# Substitutions in an antibody Fv against a LysR-type helix-turn-helix protein

A phenylalanine at the end of a helix marks this site, with side chains from both antibody chains gathered around its ring. It belongs to the target, an HTH lysR-type domain-containing protein from Gammaproteobacteria. All structures and binding effects here are predictions, not measurements.

Target sequence: MRNSLPSLNALKTFESVARHLSMTLAGQELHVTPGAISLHIRELERQLGLSLFQRNGRKLALTASGQGYYLLHCFGFQPDT

Starting Fv: VH: QVQLVQSGAEVKKPGSSVKVSCKASGGTFSGSLVSWVRQAPGQGLEWMGWILDEPPHENYAQKFQGRVIITADESSNTAYMELNSLKSEDTAVYYCAKWSVEPPTPSRPGIIPLIEIWGQGTMVTVSS VL: DIVLTQTPLSLPVSLGDQASISCRSSQSLLNSNGNTNLHWYLQKPGQSPKLLIYKVSNRASGVPDRFSGSGSGTDFTLKISRVEAEDLGVYFCSQVSSSGPPTFGAGTKLELK

Predicted structure:
């Protein structure tokens, strides 16, 4: 019953999207489609109950929660859901 | 510009507790991670722990686990570090430090996790 | 935890000297994304630390070009081409990697002979 933890693919996907602020670039880096990236992000957001990204027009940005979650990742911490 | 202003110097006896405050002005702690770092005289920097308001999370270095409590008060825009059961080796300057992510720019793609600003430090002296 | 070892711990200089400070990591700081979040801070006497160099070699705003950083993997170097009085203080390397919590080196005190 490890379903309460974000998948490693979801966390890896989040890190790439946060660093690039682009689903397309994250997909290129991780060798998957932007659609697969979006699915992983939506699932992660569902598991956390948090919105991690927002759009300002066409530009992707981190929300306040997304910035905090990125810093936790940078500190080597992966919080349980 | 954000500034971090810490409470004043304290002299404490062994076995007592200290609570240092760190107030942000010209900004907020929202979306920020605040760390506490200490520096004993003539020594290097030592992480004590950190707090994030969203998602709510705090973490303590193993050395301080059970003795340190890090909290934040959104209404006053102030973070706190409380160190209990003080010993003479806890004599140090205590800093708060605000982390942020730097957004990408045309000349620097990607975001960078770094300390945005440090507080001025609070000297805590533990002596009998 | 990742240990950062700085050498020397004390570096006596005359003004105008070149100075070189080493930071060695207990494991590679090269992330899978190609980034290396190895930063340098300067703590002048009586002051809190201030960011000097970020991501190995990038000077922070207002930092003179006499400061340069280099290195990769486990070995990193900060150089000062011509030491000035305002450069005296303690230099810390710091790492931020997803392999563990952030850590600091013990510091290198740059001081006059």
């Amino acid at each position: 019953m490890r379903n309460s933890l974000p998948s490693l693919n979801a966390l890896k996907t989040f890190e790439s999207v946060a660093r690039h602020l682009s689903m397309t670039l994250a997909g290129q880096e991780l060798h998957v489609t932007p659609g697969a990236i979006s699915l992983h992000i939506r699932e992660l957001e569902r598991q956390l109950g948090l919105s991690l990204f927002q759009r300002n027009g066409r530009k992707l940005a981190l929300t306040a929660s997304g910035q905090g979650y990125y810093l936790l990742h940078c500190f080597g911490f992966q919080p349980d859901t | 510009q954000v500034q971090l202003v810490q409470s004043g110097a304290e002299v404490k006896k062994p076995g007592s507790s200290v609570k240092v405050s760190c107030k942000a002005s010209g900004g907020t702690f929202s979306g920020s991670l605040v760390s506490w770092v200490r520096q004993a005289p003539g020594q290097g920097l030592e992480w004590m722990g950190w707090i994030l308001d969203e998602p709510p999370h705090e973490n303590y270095a193993q050395k301080f686990q059970g003795r340190v409590i890090i909290t934040a008060d959104e209404s006053s825009n102030t973070a706190y570090m409380e160190l209990n059961s003080l010993k003479s080796e806890d004599t140090a300057v205590y800093y708060c430090a605000k982390w942020s992510v730097e957004p990408p720019t045309p000349s620097r793609p990607g975001i960078i996790p770094l300390i945005e600003i440090w507080g001025q430090g609070t000297m805590v002296t533990v002596s009998s | 935890d990742i240990v950062l070892t700085q050498t020397p711990l004390s570096l006596p200089v005359s003004l105008g000297d070149q100075a070189s400070i080493s930071c060695r990591s207990s494991q590679s700081l090269l992330n899978s994304n190609g980034n290396t979040n190895l930063h340098w801070y300067l703590q002048k006497p009586g002051q809190s630390p201030k960011l000097l160099i970020y991501k190995v070699s990038n000077r922070a705003s207002g930092v003179p070009d006499r400061f340069s950083g280099s290195g990769s993997g486990t070995d990193f170097t900060l150089k000062i081409s011509r030491v000035e009085a305002e450069d005296l203080g303690v230099y810390f390397c710091s790492q931020v990697s997803s392999s563990g919590p952030p850590t600091f080196g013990a510091g290198t005190k740059l001081e006059l002979k």

Numbering is sequential along each chain. Antibody residues are marked heavy or light, and unmarked residues are the target's. The central phenylalanine, Phe75, meets heavy Leu33, heavy Trp50, heavy Trp99, light Val96 and light Pro102.

## Heavy Glu54Arg + heavy Ile111Leu

In this mutant, predicted recognition of the target improves over the starting design. In CDR-H2, heavy Arg54 still rests against Leu50 but lacks the glutamate's hydrogen bond to Ser65. In CDR-H3, heavy Leu111 keeps Ala18, Arg19 and Tyr70 while releasing Leu62. These lost contacts do not explain the gain. Both substitutions carry forward.

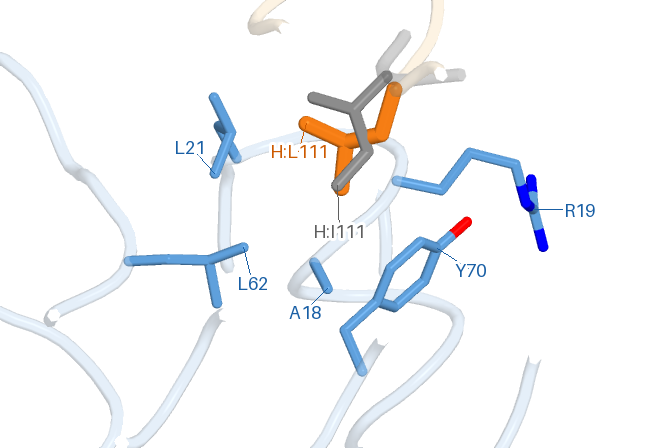
Heavy Ile111Leu, old side chain gray and new orange, with target Ala18, Arg19, Leu62 and Tyr70 in blue. These views use one predicted model apiece and draw its polar contacts as dashes; the text follows the consensus of the predictions, so the two can differ.

## Heavy Leu52Met + heavy Ser100Pro

This mutant is predicted to be strongly affinity-lowering relative to the best design so far. Heavy Leu52 lies against Gly68 and Leu72, while heavy Ser100 only grazes Gln67 and Leu71. The mutant cannot be placed reliably on the target. Methionine may fit the helix less well, or proline may distort CDR-H3.

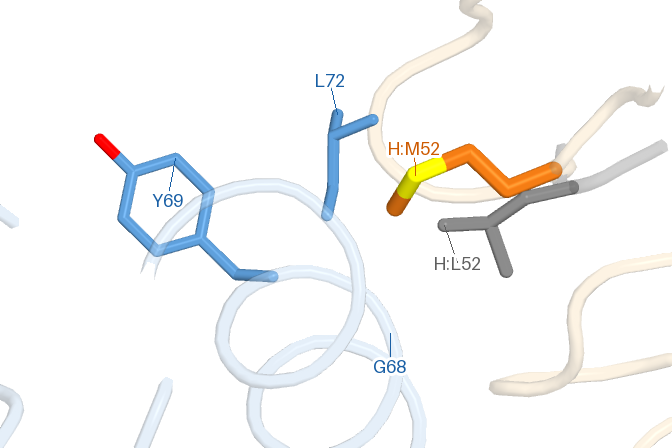
Heavy Leu52Met beside target Gly68, Tyr69 and Leu72.

## Heavy Trp50Tyr + heavy Leu52Lys + light Ser98Asn + light Pro101Leu

Computed binding is greatly weakened, and no dependable complex emerges. The original CDR-L3 residues only brush the target, whereas heavy Trp50 meets Phe75 and Phe77. Shrinking that ring and bringing a charge near Leu72 are both plausible costs.

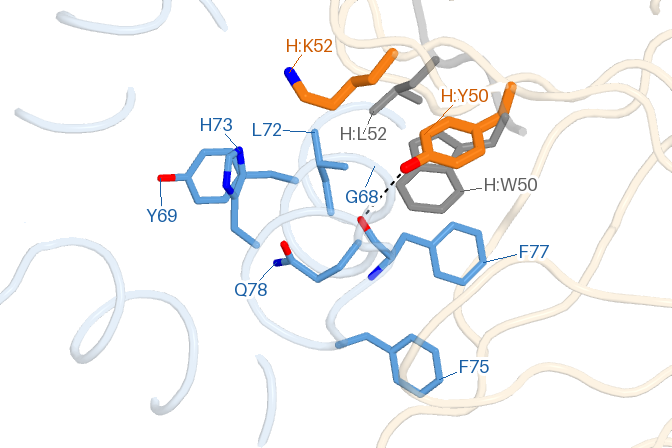
Heavy Trp50Tyr + heavy Leu52Lys with target Gly68, Leu72, Phe75 and Phe77.

## Heavy Gly31Ser + heavy Leu52Gln + heavy Asn59Ser + light Asn33Pro

For this mutant, predicted binding is much lower. Heavy Ser31 reaches Ser65, heavy Ser59 stays on Phe77, and heavy Gln52 still covers Gly68 and Leu72, now with a polar amide. Light Pro33 gives up Arg19, and heavy Leu33 loses Phe75. Polarity on a nonpolar patch may contribute, though no single cause is isolated.

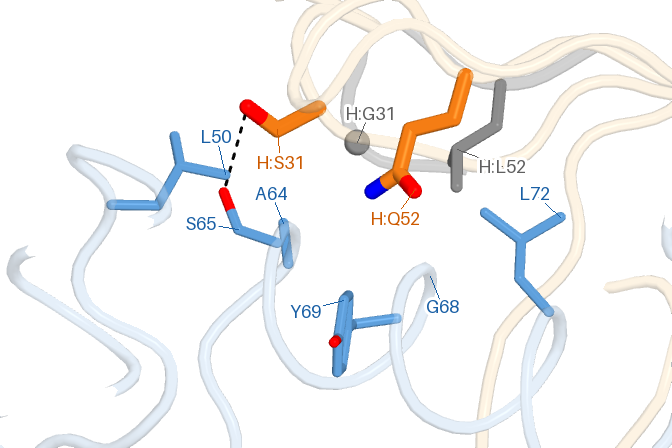
Heavy Leu52Gln + heavy Gly31Ser near target Ala64, Ser65, Gly68 and Leu72.

## Heavy Leu52Asp + heavy Val101Ile + heavy Pro104His + heavy Leu111Pro

Modelled recognition is far poorer than in the best design so far, with no trustworthy pose to inspect. Aspartate would be costly to bury against Leu72. The other substitutions could disturb CDR-H3, where heavy Val101 contacts Gln67, Tyr70 and Leu71.

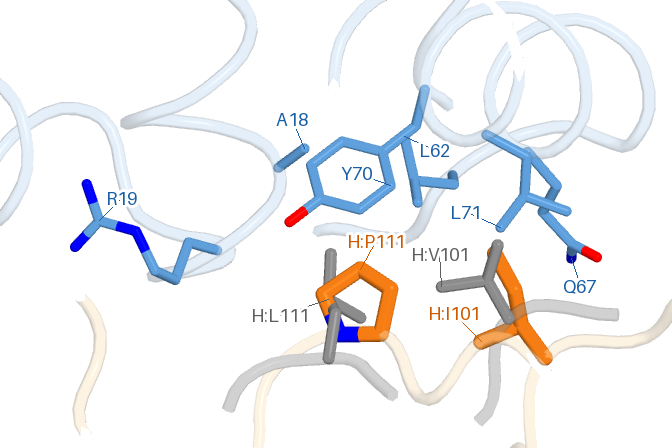
Heavy Val101Ile + heavy Leu111Pro with target Ala18, Arg19, Gln67, Tyr70 and Leu71.

## Heavy Asp53Pro + heavy Asn59Tyr + heavy Ser100Tyr + light Asn33Glu

This combination is predicted to be affinity-enhancing. In CDR-L1, light Glu33 turns a simple contact with Arg19 into a salt bridge, although it also approaches the like-charged Glu15. Heavy Tyr59 offers Phe77 an aromatic neighbor in place of an amide. Heavy Pro53 stays off the target, and heavy Tyr100 remains peripheral. Charge pairing, ring packing or loop shape could each help, and all four substitutions carry forward.

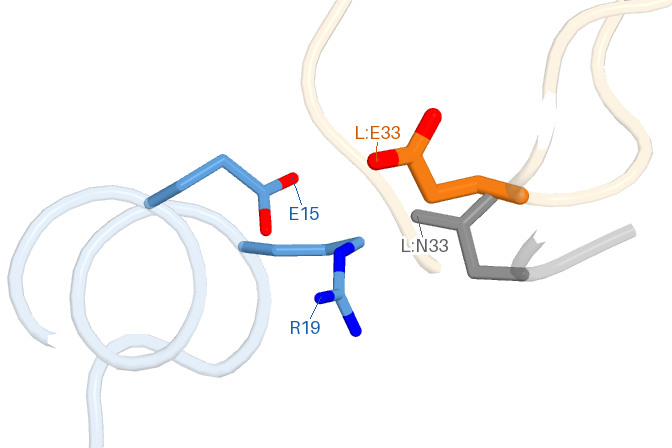
Light Asn33Glu with target Glu15 and Arg19.

## Heavy Leu33Ile + light Ser99Thr

Relative to the best design so far, computed binding is sharply weakened. In CDR-H1, heavy Ile33 keeps Leu71 but trades Phe75 for Phe77, and the antibody slides so that heavy Trp50 also loses Phe75. Light position 99 has no lasting contact either way. Isoleucine branches closer to the backbone than leucine, which may spoil the fit.

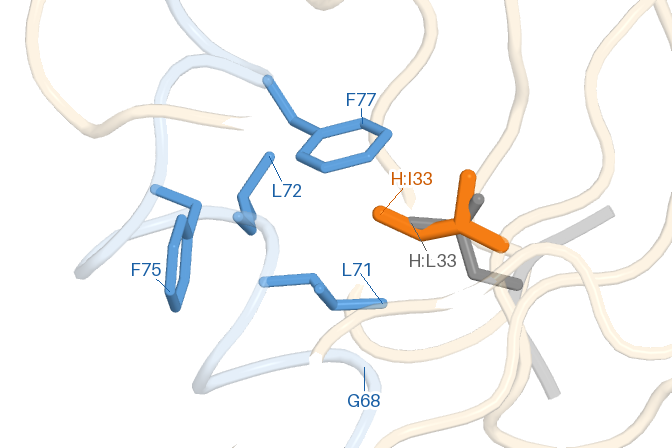
Heavy Leu33Ile with target Leu71, Phe75 and Phe77.

## Heavy Leu33Tyr + light Gly100Phe

For this pair, expected binding is far lower. The antibody adopts a different pose: heavy Tyr33 leaves Leu71 and Phe75 for Gly68, and light Phe100 settles on Leu71 and Leu72. The glycine it replaces only skims Cys74, Phe75 and Gly76. The earlier arrangement probably lacks room for one or both rings.

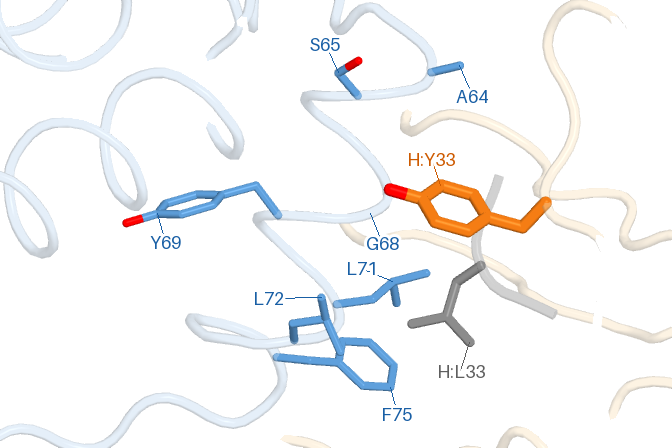
Heavy Leu33Tyr with target Gly68, Leu71 and Phe75.

## Heavy Leu33Ile + heavy His57Asp

In this mutant, predicted recognition is much poorer. Heavy Ile33 again exchanges Phe75 for Phe77 as the complex shifts, and heavy Trp50 and heavy Trp99 both lose Phe75. Heavy Asp57 retains Leu72 but not Phe77. The recurring movement suggests that isoleucine is involved.

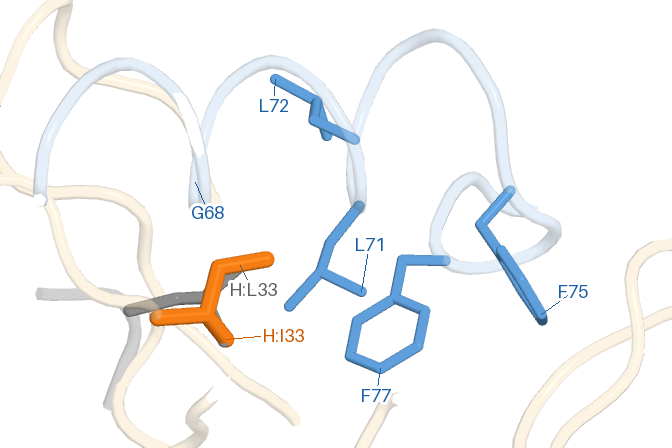
Heavy Leu33Ile beside target Gly68, Leu71, Phe75 and Phe77.

## Heavy Leu33Ile + heavy Tyr59Ser

This pair is modelled as strongly affinity-lowering. Heavy Ile33 and heavy Trp99 move from Phe75 to Phe77. The small heavy Ser59 loses the tyrosine's contact with Phe77 and merely brushes Gln78, Pro79 and Asp80. Displacement from Phe75 is again a likely cost.

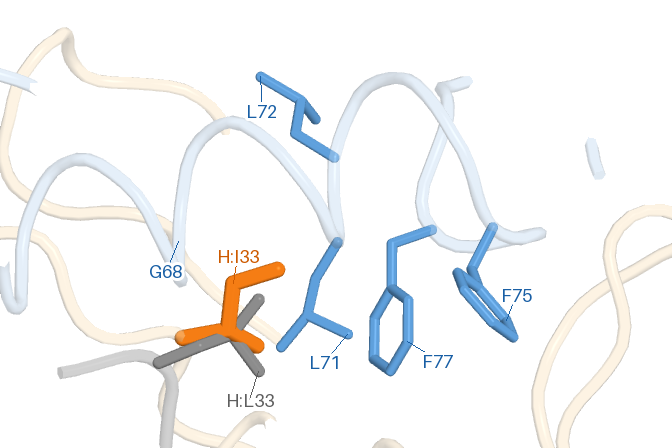
Heavy Leu33Ile near target Leu71, Leu72, Phe75 and Phe77.

## Heavy Ile115Met + light Asn31Asp

Computed binding is essentially unchanged relative to the best design so far. Neither position holds a contact with the target before or after, which may explain the tolerance. The pair is not kept.

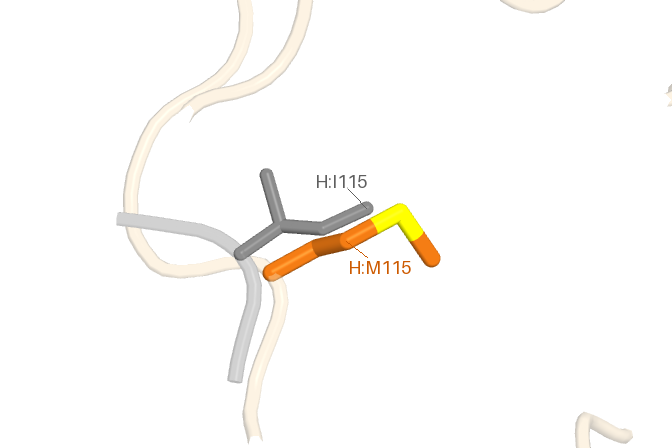
Heavy Ile115Met, with no target residue near enough to draw.

## Heavy Ser30Thr + heavy Arg54Lys + light Glu33Val + light Pro102Trp

For this mutant, predicted binding is lower. Light Val33 forfeits the Arg19 salt bridge and meets Leu11, Glu15 and Cys74. Heavy Lys54 loses the arginine's Leu50 contact and the backbone hydrogen bond to Ser65 seen in the best design so far, while heavy Thr30 stays marginal. Bulky light Trp102 leaves Phe75 as the pose moves. Any of these losses could matter.

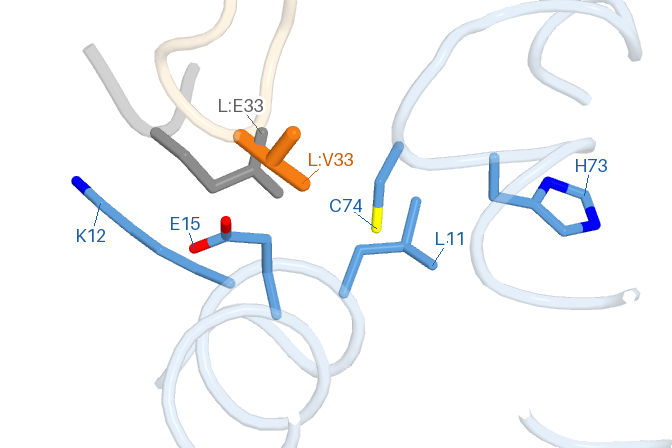
Light Glu33Val, with the old antibody laid onto the new pose, near target Leu11, Glu15 and Cys74.

## Heavy Gly110Thr + light Ser99Thr

Here modelled recognition improves over the best design so far. Heavy Thr110 only grazes Arg19, as glycine does, and light Thr99 stays off the target. Elsewhere, light Glu33 gains contact with Tyr70. The substituted residues' own contacts do not explain the result, so an effect on loop shape is possible. Both carry forward.

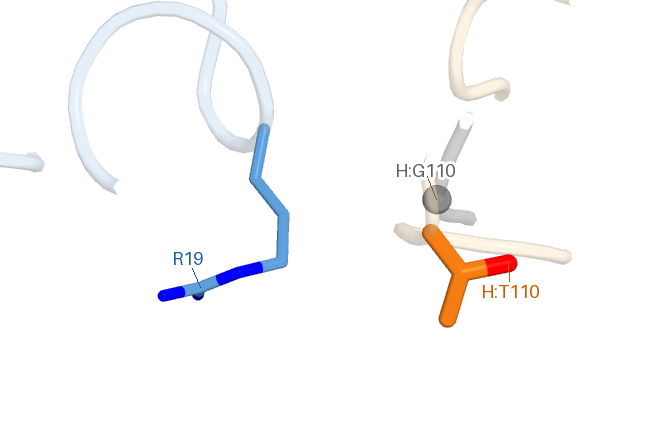
Heavy Gly110Thr beside target Arg19.

## Heavy Leu33Ile + heavy Ile115Met

This mutant is predicted to be strongly affinity-lowering. Heavy Ile33 keeps both Leu71 and Phe75 this time, but the hydrogen bonds from heavy Arg54 to Ser65 and from light Glu33 to Tyr70 disappear. Heavy Met115 makes no contact and is tolerated in an earlier pair, so isoleucine is the likelier cause. Its cost apparently goes beyond losing Phe75, perhaps reflecting poor local packing.

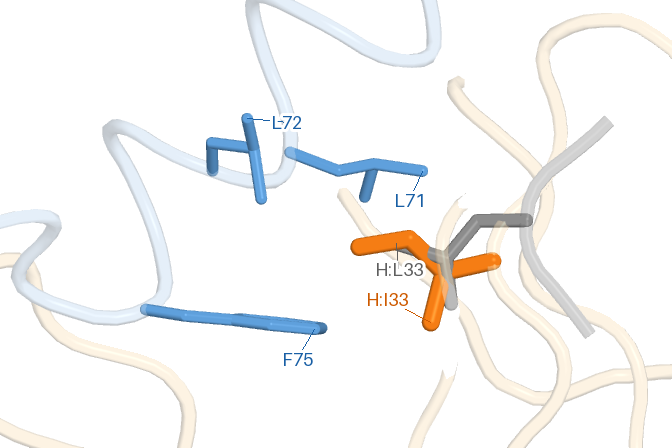
Heavy Leu33Ile with target Leu71, Leu72 and Phe75.

## Heavy Leu33Met + heavy Pro104Gly + heavy Pro113Arg + light Val96Trp

Computed binding is greatly weakened. In a shifted complex, heavy Met33 and light Trp96 meet Phe77 instead of Phe75. Heavy Gly104 loses Arg19 and Leu21, and heavy Arg113 loses Cys74. Removing the prolines may loosen CDR-H3, while the larger side chains may crowd the center.

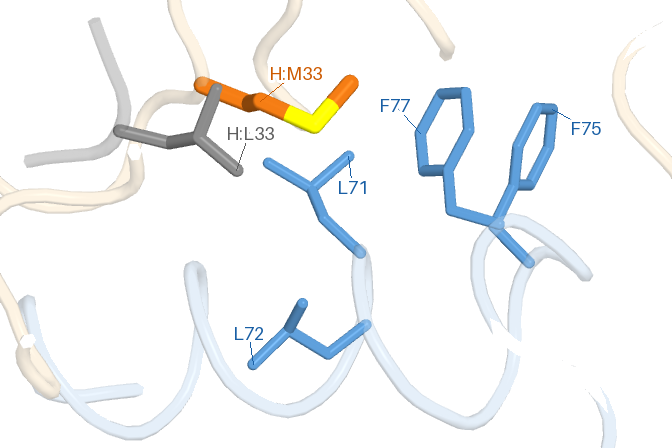
Heavy Leu33Met with target Leu71, Phe75 and Phe77.

## Heavy Arg54Lys + heavy Tyr59Lys + heavy Pro113Gly + light Gly100Asp

For this combination, expected binding is much lower. Heavy Lys54 keeps Leu50 without the Ser65 hydrogen bond, and heavy Lys59 stays against Phe77. Heavy Gly113 releases Cys74, and light Asp100 only skims Gly76. The pose moves, taking heavy Leu33, heavy Trp50 and heavy Trp99 off Phe75, which plausibly accounts for much of the loss.

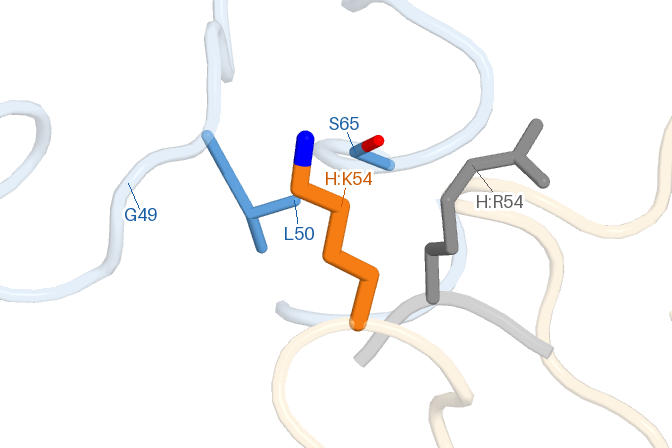
Heavy Arg54Lys near target Gly49, Leu50 and Ser65.

## The best design and what the target favors

The best design overall comes from the heavy Gly110Thr + light Ser99Thr mutant and is predicted to bind far better than the start. It also carries heavy Asp53Pro + heavy Glu54Arg + heavy Asn59Tyr + heavy Ser100Tyr + heavy Ile111Leu + light Asn33Glu.

Final Fv: VH: QVQLVQSGAEVKKPGSSVKVSCKASGGTFSGSLVSWVRQAPGQGLEWMGWILPRPPHEYYAQKFQGRVIITADESSNTAYMELNSLKSEDTAVYYCAKWYVEPPTPSRPTLIPLIEIWGQGTMVTVSS VL: DIVLTQTPLSLPVSLGDQASISCRSSQSLLNSEGNTNLHWYLQKPGQSPKLLIYKVSNRASGVPDRFSGSGSGTDFTLKISRVEAEDLGVYFCSQVSSTGPPTFGAGTKLELK

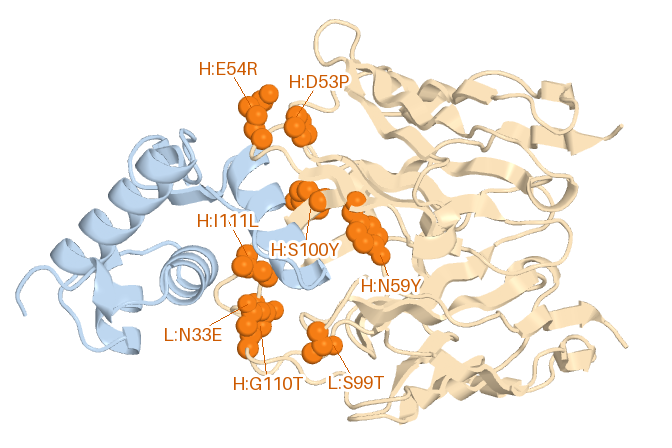
The final complex, target pale blue and antibody pale orange, with side chains that differ from the start as orange spheres.

The predictions favor a closely fitted nonpolar center. Heavy Leu33 and heavy Trp99 cover Leu71 and Phe75, heavy Trp50 spans Phe75 and Phe77, and heavy Leu52 lies over Gly68 and Leu72. Compact side chains at heavy Pro113, light Val96 and light Pro102 surround Cys74 and Phe75, while heavy Val101 rests along the helix.

The favored substitutions lie around this center, and since they arrive in groups, none earns sole credit. They put an aromatic ring at heavy 59 beside Phe77, arginine at heavy 54 against Leu50, and leucine at heavy 111 against Ala18 and Tyr70. Glutamate at light 33 first pairs with Arg19 and, in the final model, hydrogen-bonds to Tyr70.

The predictions argue against replacing heavy Leu33, even with isoleucine. They also disfavor combinations that replace heavy Leu52, remove the contacting CDR-H3 prolines, or add bulky rings to CDR-L3 beside Phe75.